# Recognition of ParA by an antibody Fv

The surface covered by this antibody Fv was a largely helical face of the target, with an adjoining loop, where charged and polar side chains lay beside a small nonpolar patch. The target was the chromosome partitioning protein ParA from Gammaproteobacteria, or possibly one domain of it.

Target sequence: MPEQQLRAQLEALQQTLDDPEFDLSAEERRSLEELANNLEARLLVSEANEESVADPSLADGINLLVEDFAERYPTLSATLRNVVQTLSNMGI

Starting Fv: VH: QVQLVQSGAEVKKPGASVKVSCKAFGYIEYFDAVHWVRQAPGQGLEWVGWIYLENGLANYAQKFQGRVTMTRDTSISTAYMELSRLRSDDTAVYYCARPGETPRALGIWGQGTMVTVSS VL: DIQMTQSPSSVSASVGDRVTIACRASESIRRKLNWYQQRPGKAPQLLIYAADTLESGVPSRFSGSGSGTDFTLTINSLQPEDFATYYCQQGRLLLLTFGGGTKLEIK

Predicted starting complex, target first:
């Protein structure tokens, strides 16, 4: 059920983005919002039984965000780490 | 400032296909999706689908699965929507739209393309 | 999919009146509710996003409120240019959905 896991992780990411307690720069917010859109788009393609092209740079980009937020926002960093694992389990 | 300019009105017979174009001027690099929304005469707004311009990923409303294809040509900043096996209830104005400052809120709209399907 | 229900479907009002339009989601969309204005023969225009934030250039007589499933658009002191059709739209899911619309007509 990796698609269900990704959906739950996407919800958690979007709830974080809605939380005013997160003091994100404009660039950080934009990067996380673009990630959320990309994840949902890939989830929808998978749910429609269409092929999705693997994108190795996606996991690399997420891992940079994991490191960037590890001290400041460890819960966000953990969510992003879980996303990387779930994408791997989906073959993305 | 982003503007979306759509192709001109089309008249089609039932069973045909139509391809509408949407050219962007003044591009916002972030939130890089084009949505398509249609409106039948006297009716409300109906979301058709979207295409993510950088990689061509597209998603369609269930109602249009199998009849709609969205494509893009990034070299001319243009998105396309093709609807096949047209029927009279596909008569509508077709809009392209995209996010402005906020994702999932359609801040920038094309002028609309009237597609008439006459039986 | 998330279904959006607007009420009323139409309302008649006079210049200077205060009008309230309701929008209800079939499940929680948190604050991901957007409002659009469409004048006859024109494309829709974004009015309010994130439930209560006015788009740039929108007059302060427009306001939005709500979270979860129940949302309201309020227009204070109606002007002649406000007679239009109004749509709500959920943005919690990338598969967008619109409400059925509310036509605001001059009494």
């Amino acid at each position: 059920m990796p698609e269900q896991q990704l959906r739950a992780q996407l919800e958690a990411l979007q709830q974080t983005l809605d939380d005013p307690e997160f003091d994100l720069s404009a660039e950080e917010r934009r990067s996380l919002e673009e990630l959320a859109n990309n994840l949902e788009a890939r989830l929808l393609v998978s749910e429609a039984n269409e092929e999705s092209v693997a994108d190795p740079s996606l996991a690399d980009g997420i891992n940079l965000l994991v490191e960037d937020f590890a001290e400041r926002y460890p819960t966000l960093s953990a969510t992003l780490r879980n996303v990387v694992q779930t994408l791997s389990n989906m073959g993305i | 400032q982003v503007q979306l300019v759509q192709s001109g009105a089309e008249v089609k017979k039932p069973g045909a296909s139509v391809k509408v174009s949407c050219k962007a001027f003044g591009y916002i690099e972030y939130f890089d999706a084009v949505h398509w929304v249609r409106q039948a005469p006297g009716q409300g707004l109906e979301w058709v689908g979207w295409i993510y311009l950088e990689n061509g990923l597209a998603n369609y409303a269930q109602k249009f699965q199998g009849r709609v294809t969205m494509t893009r040509d990034t070299s001319i900043s243009t998105a396309y929507m093709e609807l096949s096996r047209l029927r009279s209830d596909d008569t509508a104005v077709y809009y392209c739209a995209r996010p402005g400052e906020t994702p999932r809120a359609l801040g920038i709209w094309g002028q609309g393309t009237m597609v008439t399907v006459s039986s | 999919d998330i279904q959006m229900t607007q009420s009323p479907s139409s309302v008649s009002a006079s210049v200077g009146d205060r009008v309230t339009i309701a929008c209800r989601a079939s499940e929680s969309i948190r604050r991901k509710l957007n409002w659009y204005q469409q004048r006859p023969g024109k494309a829709p225009q974004l009015l309010i996003y994130a439930a209560d934030t006015l788009e740039s250039g929108v007059p302060s007589r427009f306001s939005g409120s709500g979270s979860g499933t129940d949302f309201t658009l309020t227009i204070n002191s109606l002007q002649p240019e406000d007679f239009a059709t109004y749509y709500c739209q959920q943005g919690r899911l990338l598969l967008l959905t619109f409400g059925g619309g509310t036509k605001l007509e001059i009494k």

All structures and changes in binding were computed, and none was measured. Each mutant was compared with its parent, the best design up to that point. Binder residues are labelled heavy or light, and numbering runs sequentially along each chain.

## 1. Heavy F31H

The heavy F31H mutant was expected to bind about as tightly as its parent. In CDR-H1, phenylalanine had only grazed target E34 and N37, whereas histidine formed a backbone hydrogen bond to E34. CDR-H3 gained packing against target R30 and N37, but heavy N59 lost its packing on target L44. These changes may have cancelled, and the parent was retained.

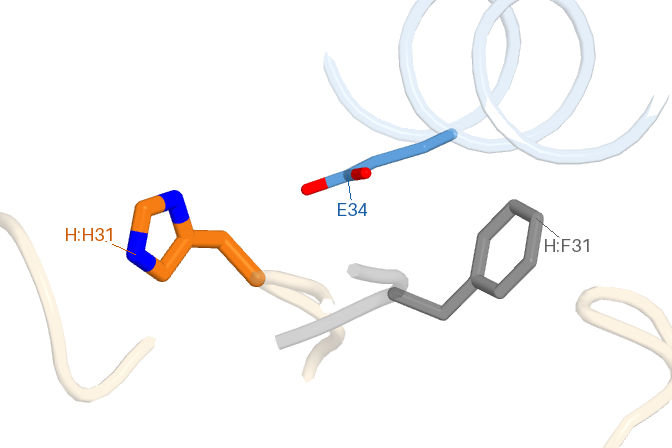
Heavy F31H near target E34, with the old binder laid onto the new pose; close-ups show the old side chain gray, the new one orange and target residues blue. Dashes in these pictures mark polar contacts in a single prediction; some don't hold up in repeat predictions, and the text doesn't count them.

## 2. Light L94R

When light L94R was made, predicted recognition of the target deteriorated sharply. This CDR-L3 leucine had rested against target E40, A41 and L44, with a backbone hydrogen bond to E40. The mutant could not be placed reliably on the target and was discarded. A long, charged side chain probably suited this partly nonpolar site poorly, despite the nearby glutamate.

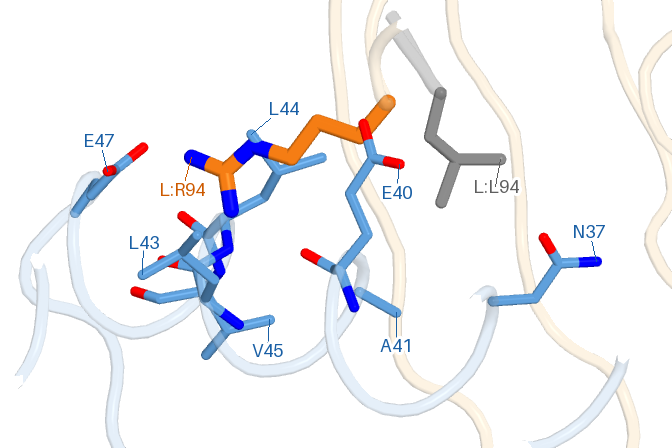
Light L94R laid onto the parent's pose, with target N37, E40, A41, L43, L44, V45 and E47.

## 3. Heavy N59D

With heavy N59D introduced, the computed affinity fell. The CDR-H2 asparagine had lain against target L44, but no dependable binding geometry emerged for aspartate. Since the two are nearly the same size, the likely penalty was a negative charge placed beside a leucine on an already acidic surface. Asparagine stayed.

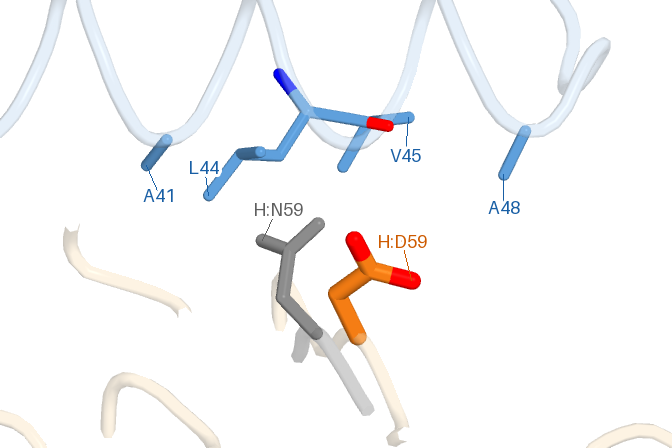
Heavy N59D with target A41, L44, V45 and A48.

## 4. Heavy N59G

With heavy N59G in place, the target was predicted to be held about equally tightly. Glycine gave up the packing against target L44 and made no lasting contact of its own, which suggested that the asparagine contributed little. The parent was unchanged.

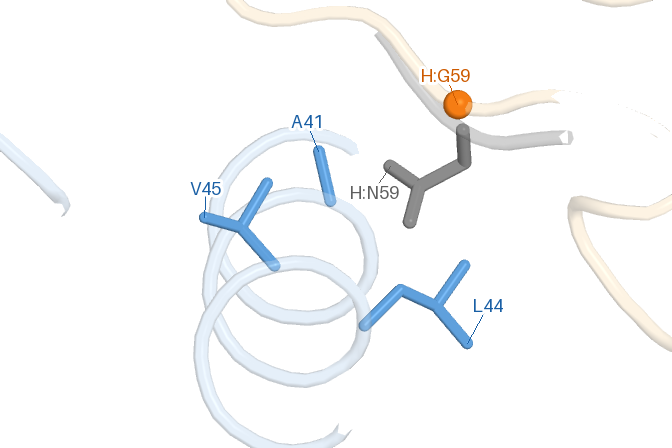
Heavy N59G with target A41, L44 and V45.

## 5. Heavy N59S

On making heavy N59S, modelled binding stayed roughly level, and the mutation was not kept. The shorter serine merely brushed target L44, where asparagine had packed. Together with glycine, it implied that small neutral residues were tolerated here and that aspartate's difficulty lay in its charge.

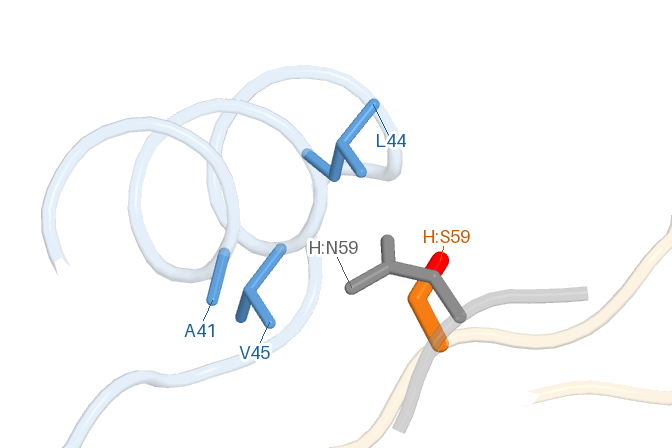
Heavy N59S beside target A41, L44 and V45.

## 6. Light R30Y

The light R30Y mutant was expected to bind more weakly than its parent. The CDR-L1 arginine had formed salt bridges with target E11 and D18 while leaning on Q15. The mutant's placement was uncertain, but a neutral ring cannot supply such charge pairing, which plausibly explained the decline. Arginine was retained.

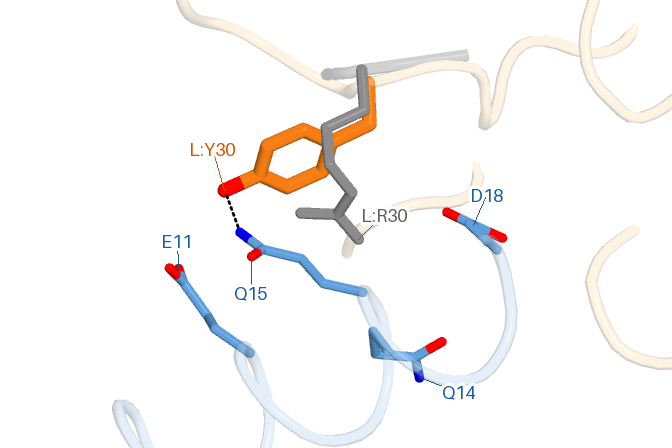
Light R30Y with target E11, Q14, Q15 and D18.

## 7. Heavy W50Y

When heavy W50Y was made, predicted recognition continued essentially unaltered. Both aromatic residues at this CDR-H2 position covered target A41, whose small methyl group lets a ring approach the helix closely. The smaller ring appeared adequate in this parent but offered no advantage, so tryptophan stayed.

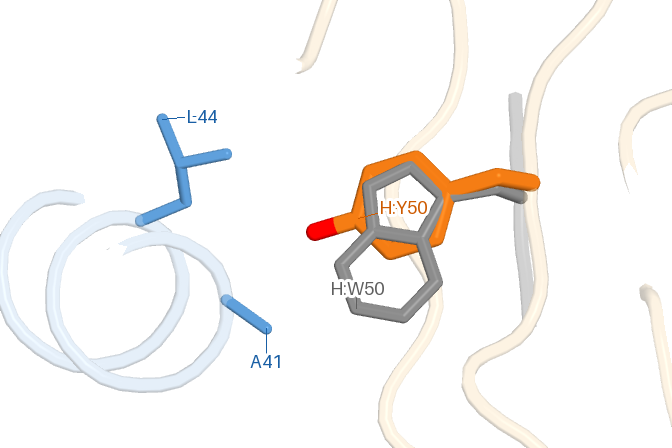
Heavy W50Y with target A41 and L44.

## 8. Heavy R104S

With heavy R104S introduced, the computed affinity rose, and the mutant became the parent. The CDR-H3 arginine had made a hydrogen bond to target N37 and a salt bridge with E40; serine made no persistent contact. Nearby, however, heavy E101 gained a backbone hydrogen bond to target R30, and heavy P103 gained packing on target R30 and a backbone hydrogen bond to target N37.

Heavy N59 lost its packing on target L44, and the salt bridges from light R30 to target E11 and light K32 to target D18 disappeared. Removing the bulky arginine may have let CDR-H3 settle against the helix well enough to outweigh these losses.

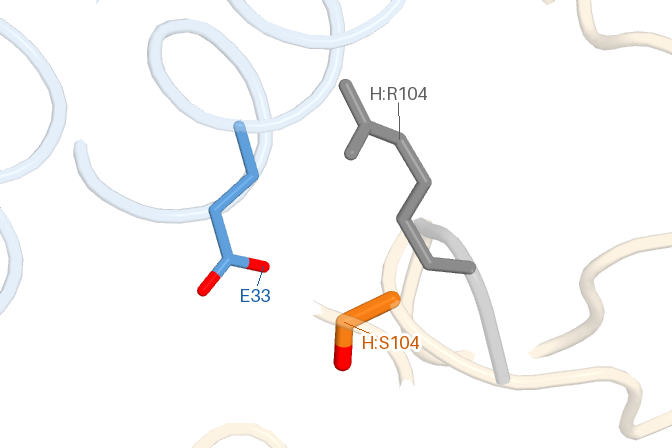
Heavy R104S near target E33, with the old binder laid onto the new pose.

## 9. Heavy E54Y

With heavy E54Y in place, the target was predicted to be held more weakly. The CDR-H2 glutamate had no stable partner, whereas tyrosine hydrogen-bonded to target N38 and packed against N38 and S57. CDR-H1 also gained contacts with target R30, E34 and S57. However, light L94 lost both its packing and its backbone hydrogen bond to target E40. The new contacts apparently came at the expense of more valuable ones, and the mutation was dropped.

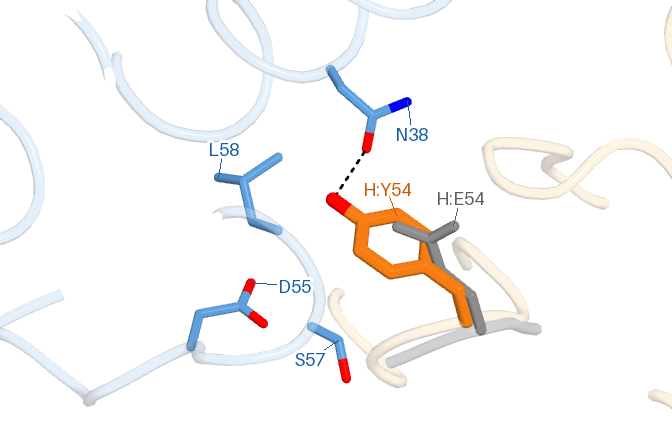
Heavy E54Y with target N38, D55, S57 and L58, the old binder laid onto the new pose.

## 10. Heavy F31K

On making heavy F31K, modelled binding went up, and the mutation was carried forward. Phenylalanine had only skimmed target N38 in this parent; lysine made a backbone hydrogen bond to target E34. Histidine had formed that bond without benefit, so the bond alone was an insufficient explanation. Lysine's positive charge near an acidic stretch may have helped, as may the changed parent.

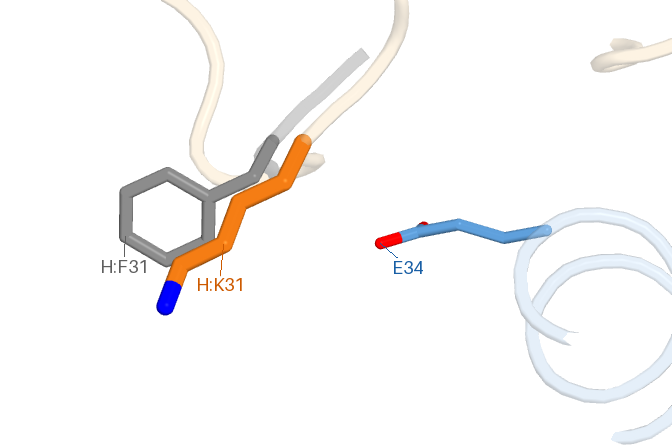
Heavy F31K with target E34.

## 11. Heavy W50Y

The heavy W50Y mutant, now built on heavy R104S and F31K, was expected to bind more weakly than its parent. Tyrosine again replaced tryptophan against target A41, and heavy N59 even regained packing on target L44, so the contacts did not explain the decline. A mutation tolerated in one parent was unfavorable in another, and tryptophan remained.

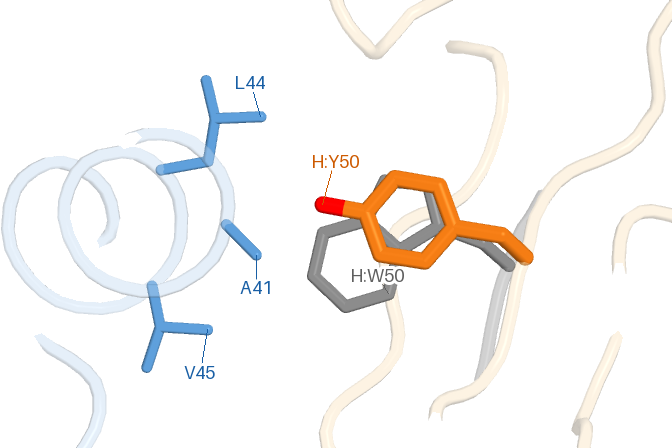
Heavy W50Y with target A41, L44 and V45.

## 12. Heavy S104N

When heavy S104N was made, predicted recognition was about the same. Asparagine turned serine's faint contact with target N37 into a hydrogen bond. Meanwhile, heavy Y30 lost its packing on target R30, heavy K31 lost its backbone bond to target E34, and heavy E29 approached the like charge of that glutamate. The local gain was probably offset in CDR-H1, and serine was kept.

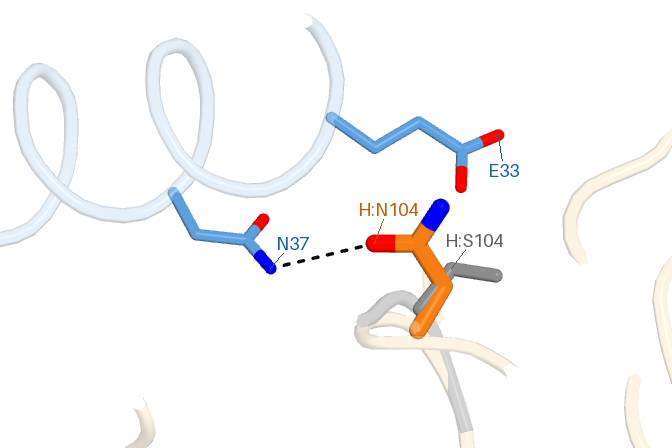
Heavy S104N with target E33 and N37.

## 13. Heavy L57K

With heavy L57K introduced, the computed affinity fell steeply. This CDR-H2 leucine had nestled against target R42 and V45, and the mutant had no well-defined bound arrangement. Lysine presumably spoiled the nonpolar packing while bringing a positive charge toward the arginine, a local mismatch even on an acidic target. The mutation was rejected.

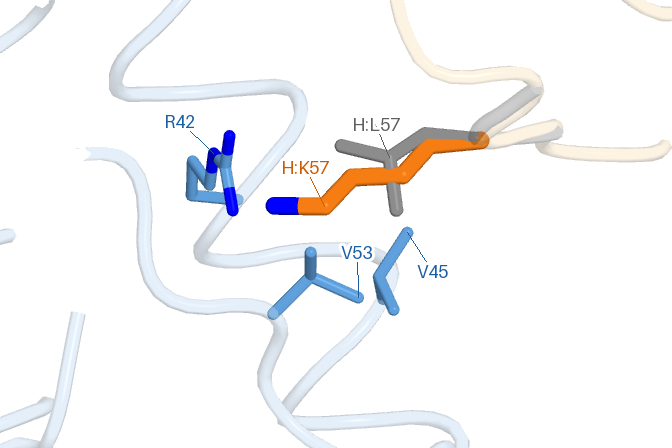
Heavy L57K laid onto the parent's pose, with target R42, V45 and V53.

## 14. Heavy I28L

With heavy I28L in place, the target was predicted to be held less tightly. Neither residue at this CDR-H1 position touched the target consistently, so contacts offered no explanation. An effect of side-chain branching on loop shape was possible but unconfirmed. Isoleucine stayed.

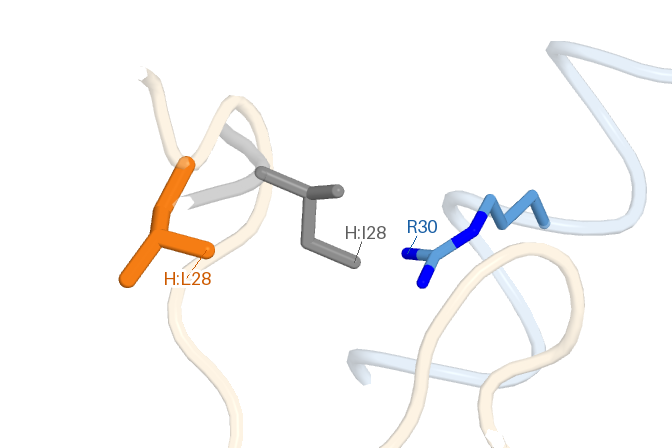
Heavy I28L with target R30.

## 15. Light L94Y

On making light L94Y, modelled binding went down, and leucine was retained. Tyrosine preserved the packing on target N37 and A41 but lost both the packing and the backbone hydrogen bond at E40. Heavy Y30 and K31 also lost their contacts with target R30 and E34, respectively. As with heavy E54Y, the decline accompanied disengagement from target E40, suggesting that the ring fitted less well than leucine.

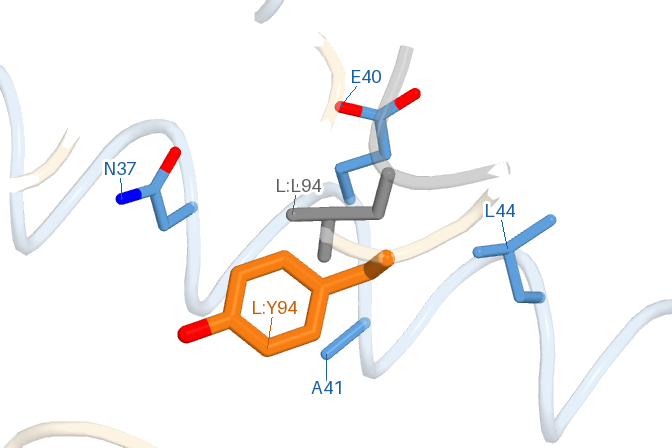
Light L94Y with target N37, E40, A41 and L44.

## 16. Heavy E101G

The heavy E101G mutant was expected to bind far more weakly than its parent and was set aside. The CDR-H3 glutamate had made a backbone hydrogen bond to target R30; with glycine, no trustworthy complex was obtained. Glycine could in principle make the same bond, so its flexibility may instead have unsettled the loop that presented it.

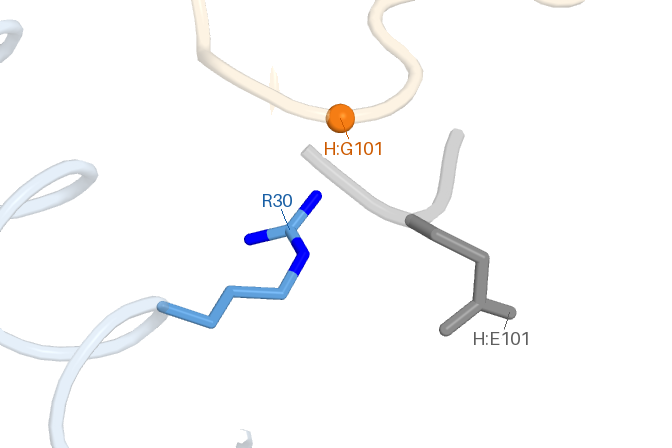
Heavy E101G laid onto the parent's pose, with target R30.

## 17. Heavy N59H

When heavy N59H was made, predicted recognition improved, and the mutant became the parent. Asparagine had made only glancing contact with target L44, V45 and A48. Histidine packed against target L44 and hydrogen-bonded to E50 in the adjoining loop. Its polar ring seemed able to serve both partners, whereas glycine and serine lacked the reach and aspartate would have repelled the glutamate.

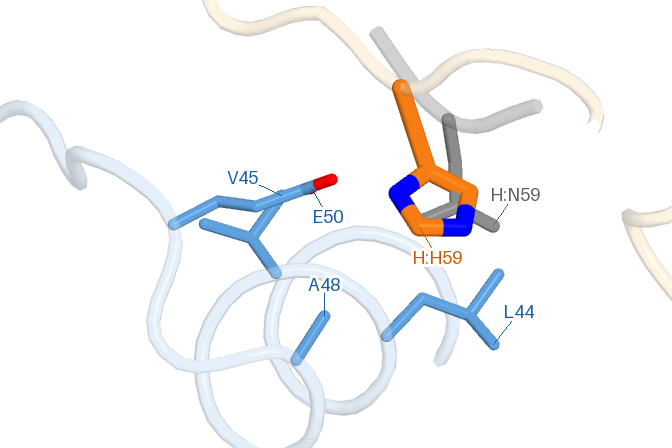
Heavy N59H with target L44, V45, A48 and E50.

## 18. Heavy G100A

With heavy G100A introduced, the computed affinity fell. Alanine preserved this CDR-H3 residue's backbone hydrogen bond to target R30, but heavy N55 lost its hydrogen bond to target D55 and heavy L57 its packing on target V53. The added methyl group may have shifted the fit enough to draw CDR-H2 away from the target's loop. Glycine was kept.

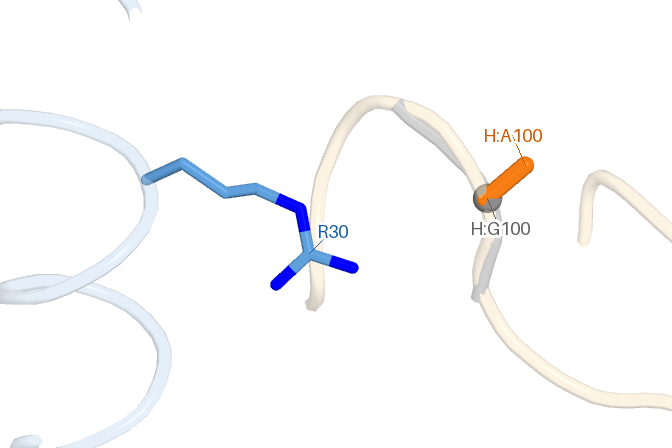
Heavy G100A with target R30.

## The preferred design and the target's requirements

The best design combined heavy F31K, N59H and R104S and was predicted to bind far better than the starting Fv, with a confidently modelled interface.

Final Fv: VH: QVQLVQSGAEVKKPGASVKVSCKAFGYIEYKDAVHWVRQAPGQGLEWVGWIYLENGLAHYAQKFQGRVTMTRDTSISTAYMELSRLRSDDTAVYYCARPGETPSALGIWGQGTMVTVSS VL: DIQMTQSPSSVSASVGDRVTIACRASESIRRKLNWYQQRPGKAPQLLIYAADTLESGVPSRFSGSGSGTDFTLTINSLQPEDFATYYCQQGRLLLLTFGGGTKLEIK

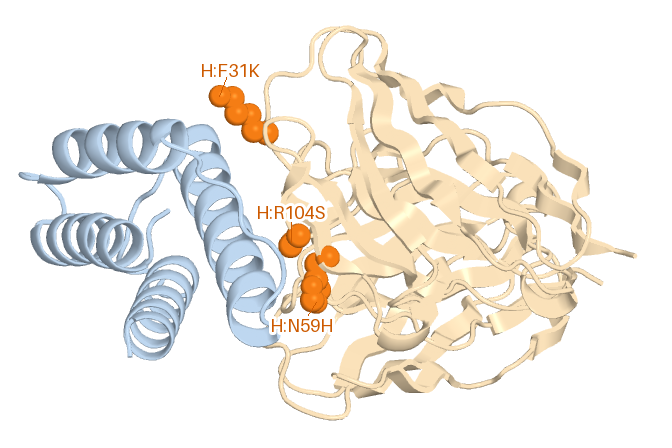
The whole final complex, with the target pale blue, the binder pale orange and side chains that differ from the start as orange spheres.

The predictions favored nonpolar cover for the patch around target A41, L44 and V45, with leucine at light 94 and heavy 57 and tryptophan at heavy 50. Histidine at heavy 59 linked that patch to target E50. Along target R30 to N37, they favored a close approach by the CDR-H3 backbone, with glycine at heavy 100, glutamate at heavy 101, packing from heavy P103 and a compact polar residue, serine or asparagine, at heavy 104. Positive side chains were preferred at heavy 31, near target E34, and light 30, opposite target D18.

The predictions disfavored charge in place of either leucine, an acid at heavy 59, glycine at heavy 101, and even conservative changes at heavy 28 and 100. They also went against tyrosine at heavy 54 or light 94, each of which cost light 94 its contacts with target E40. Added contacts were favored only when the interface as a whole could accommodate them.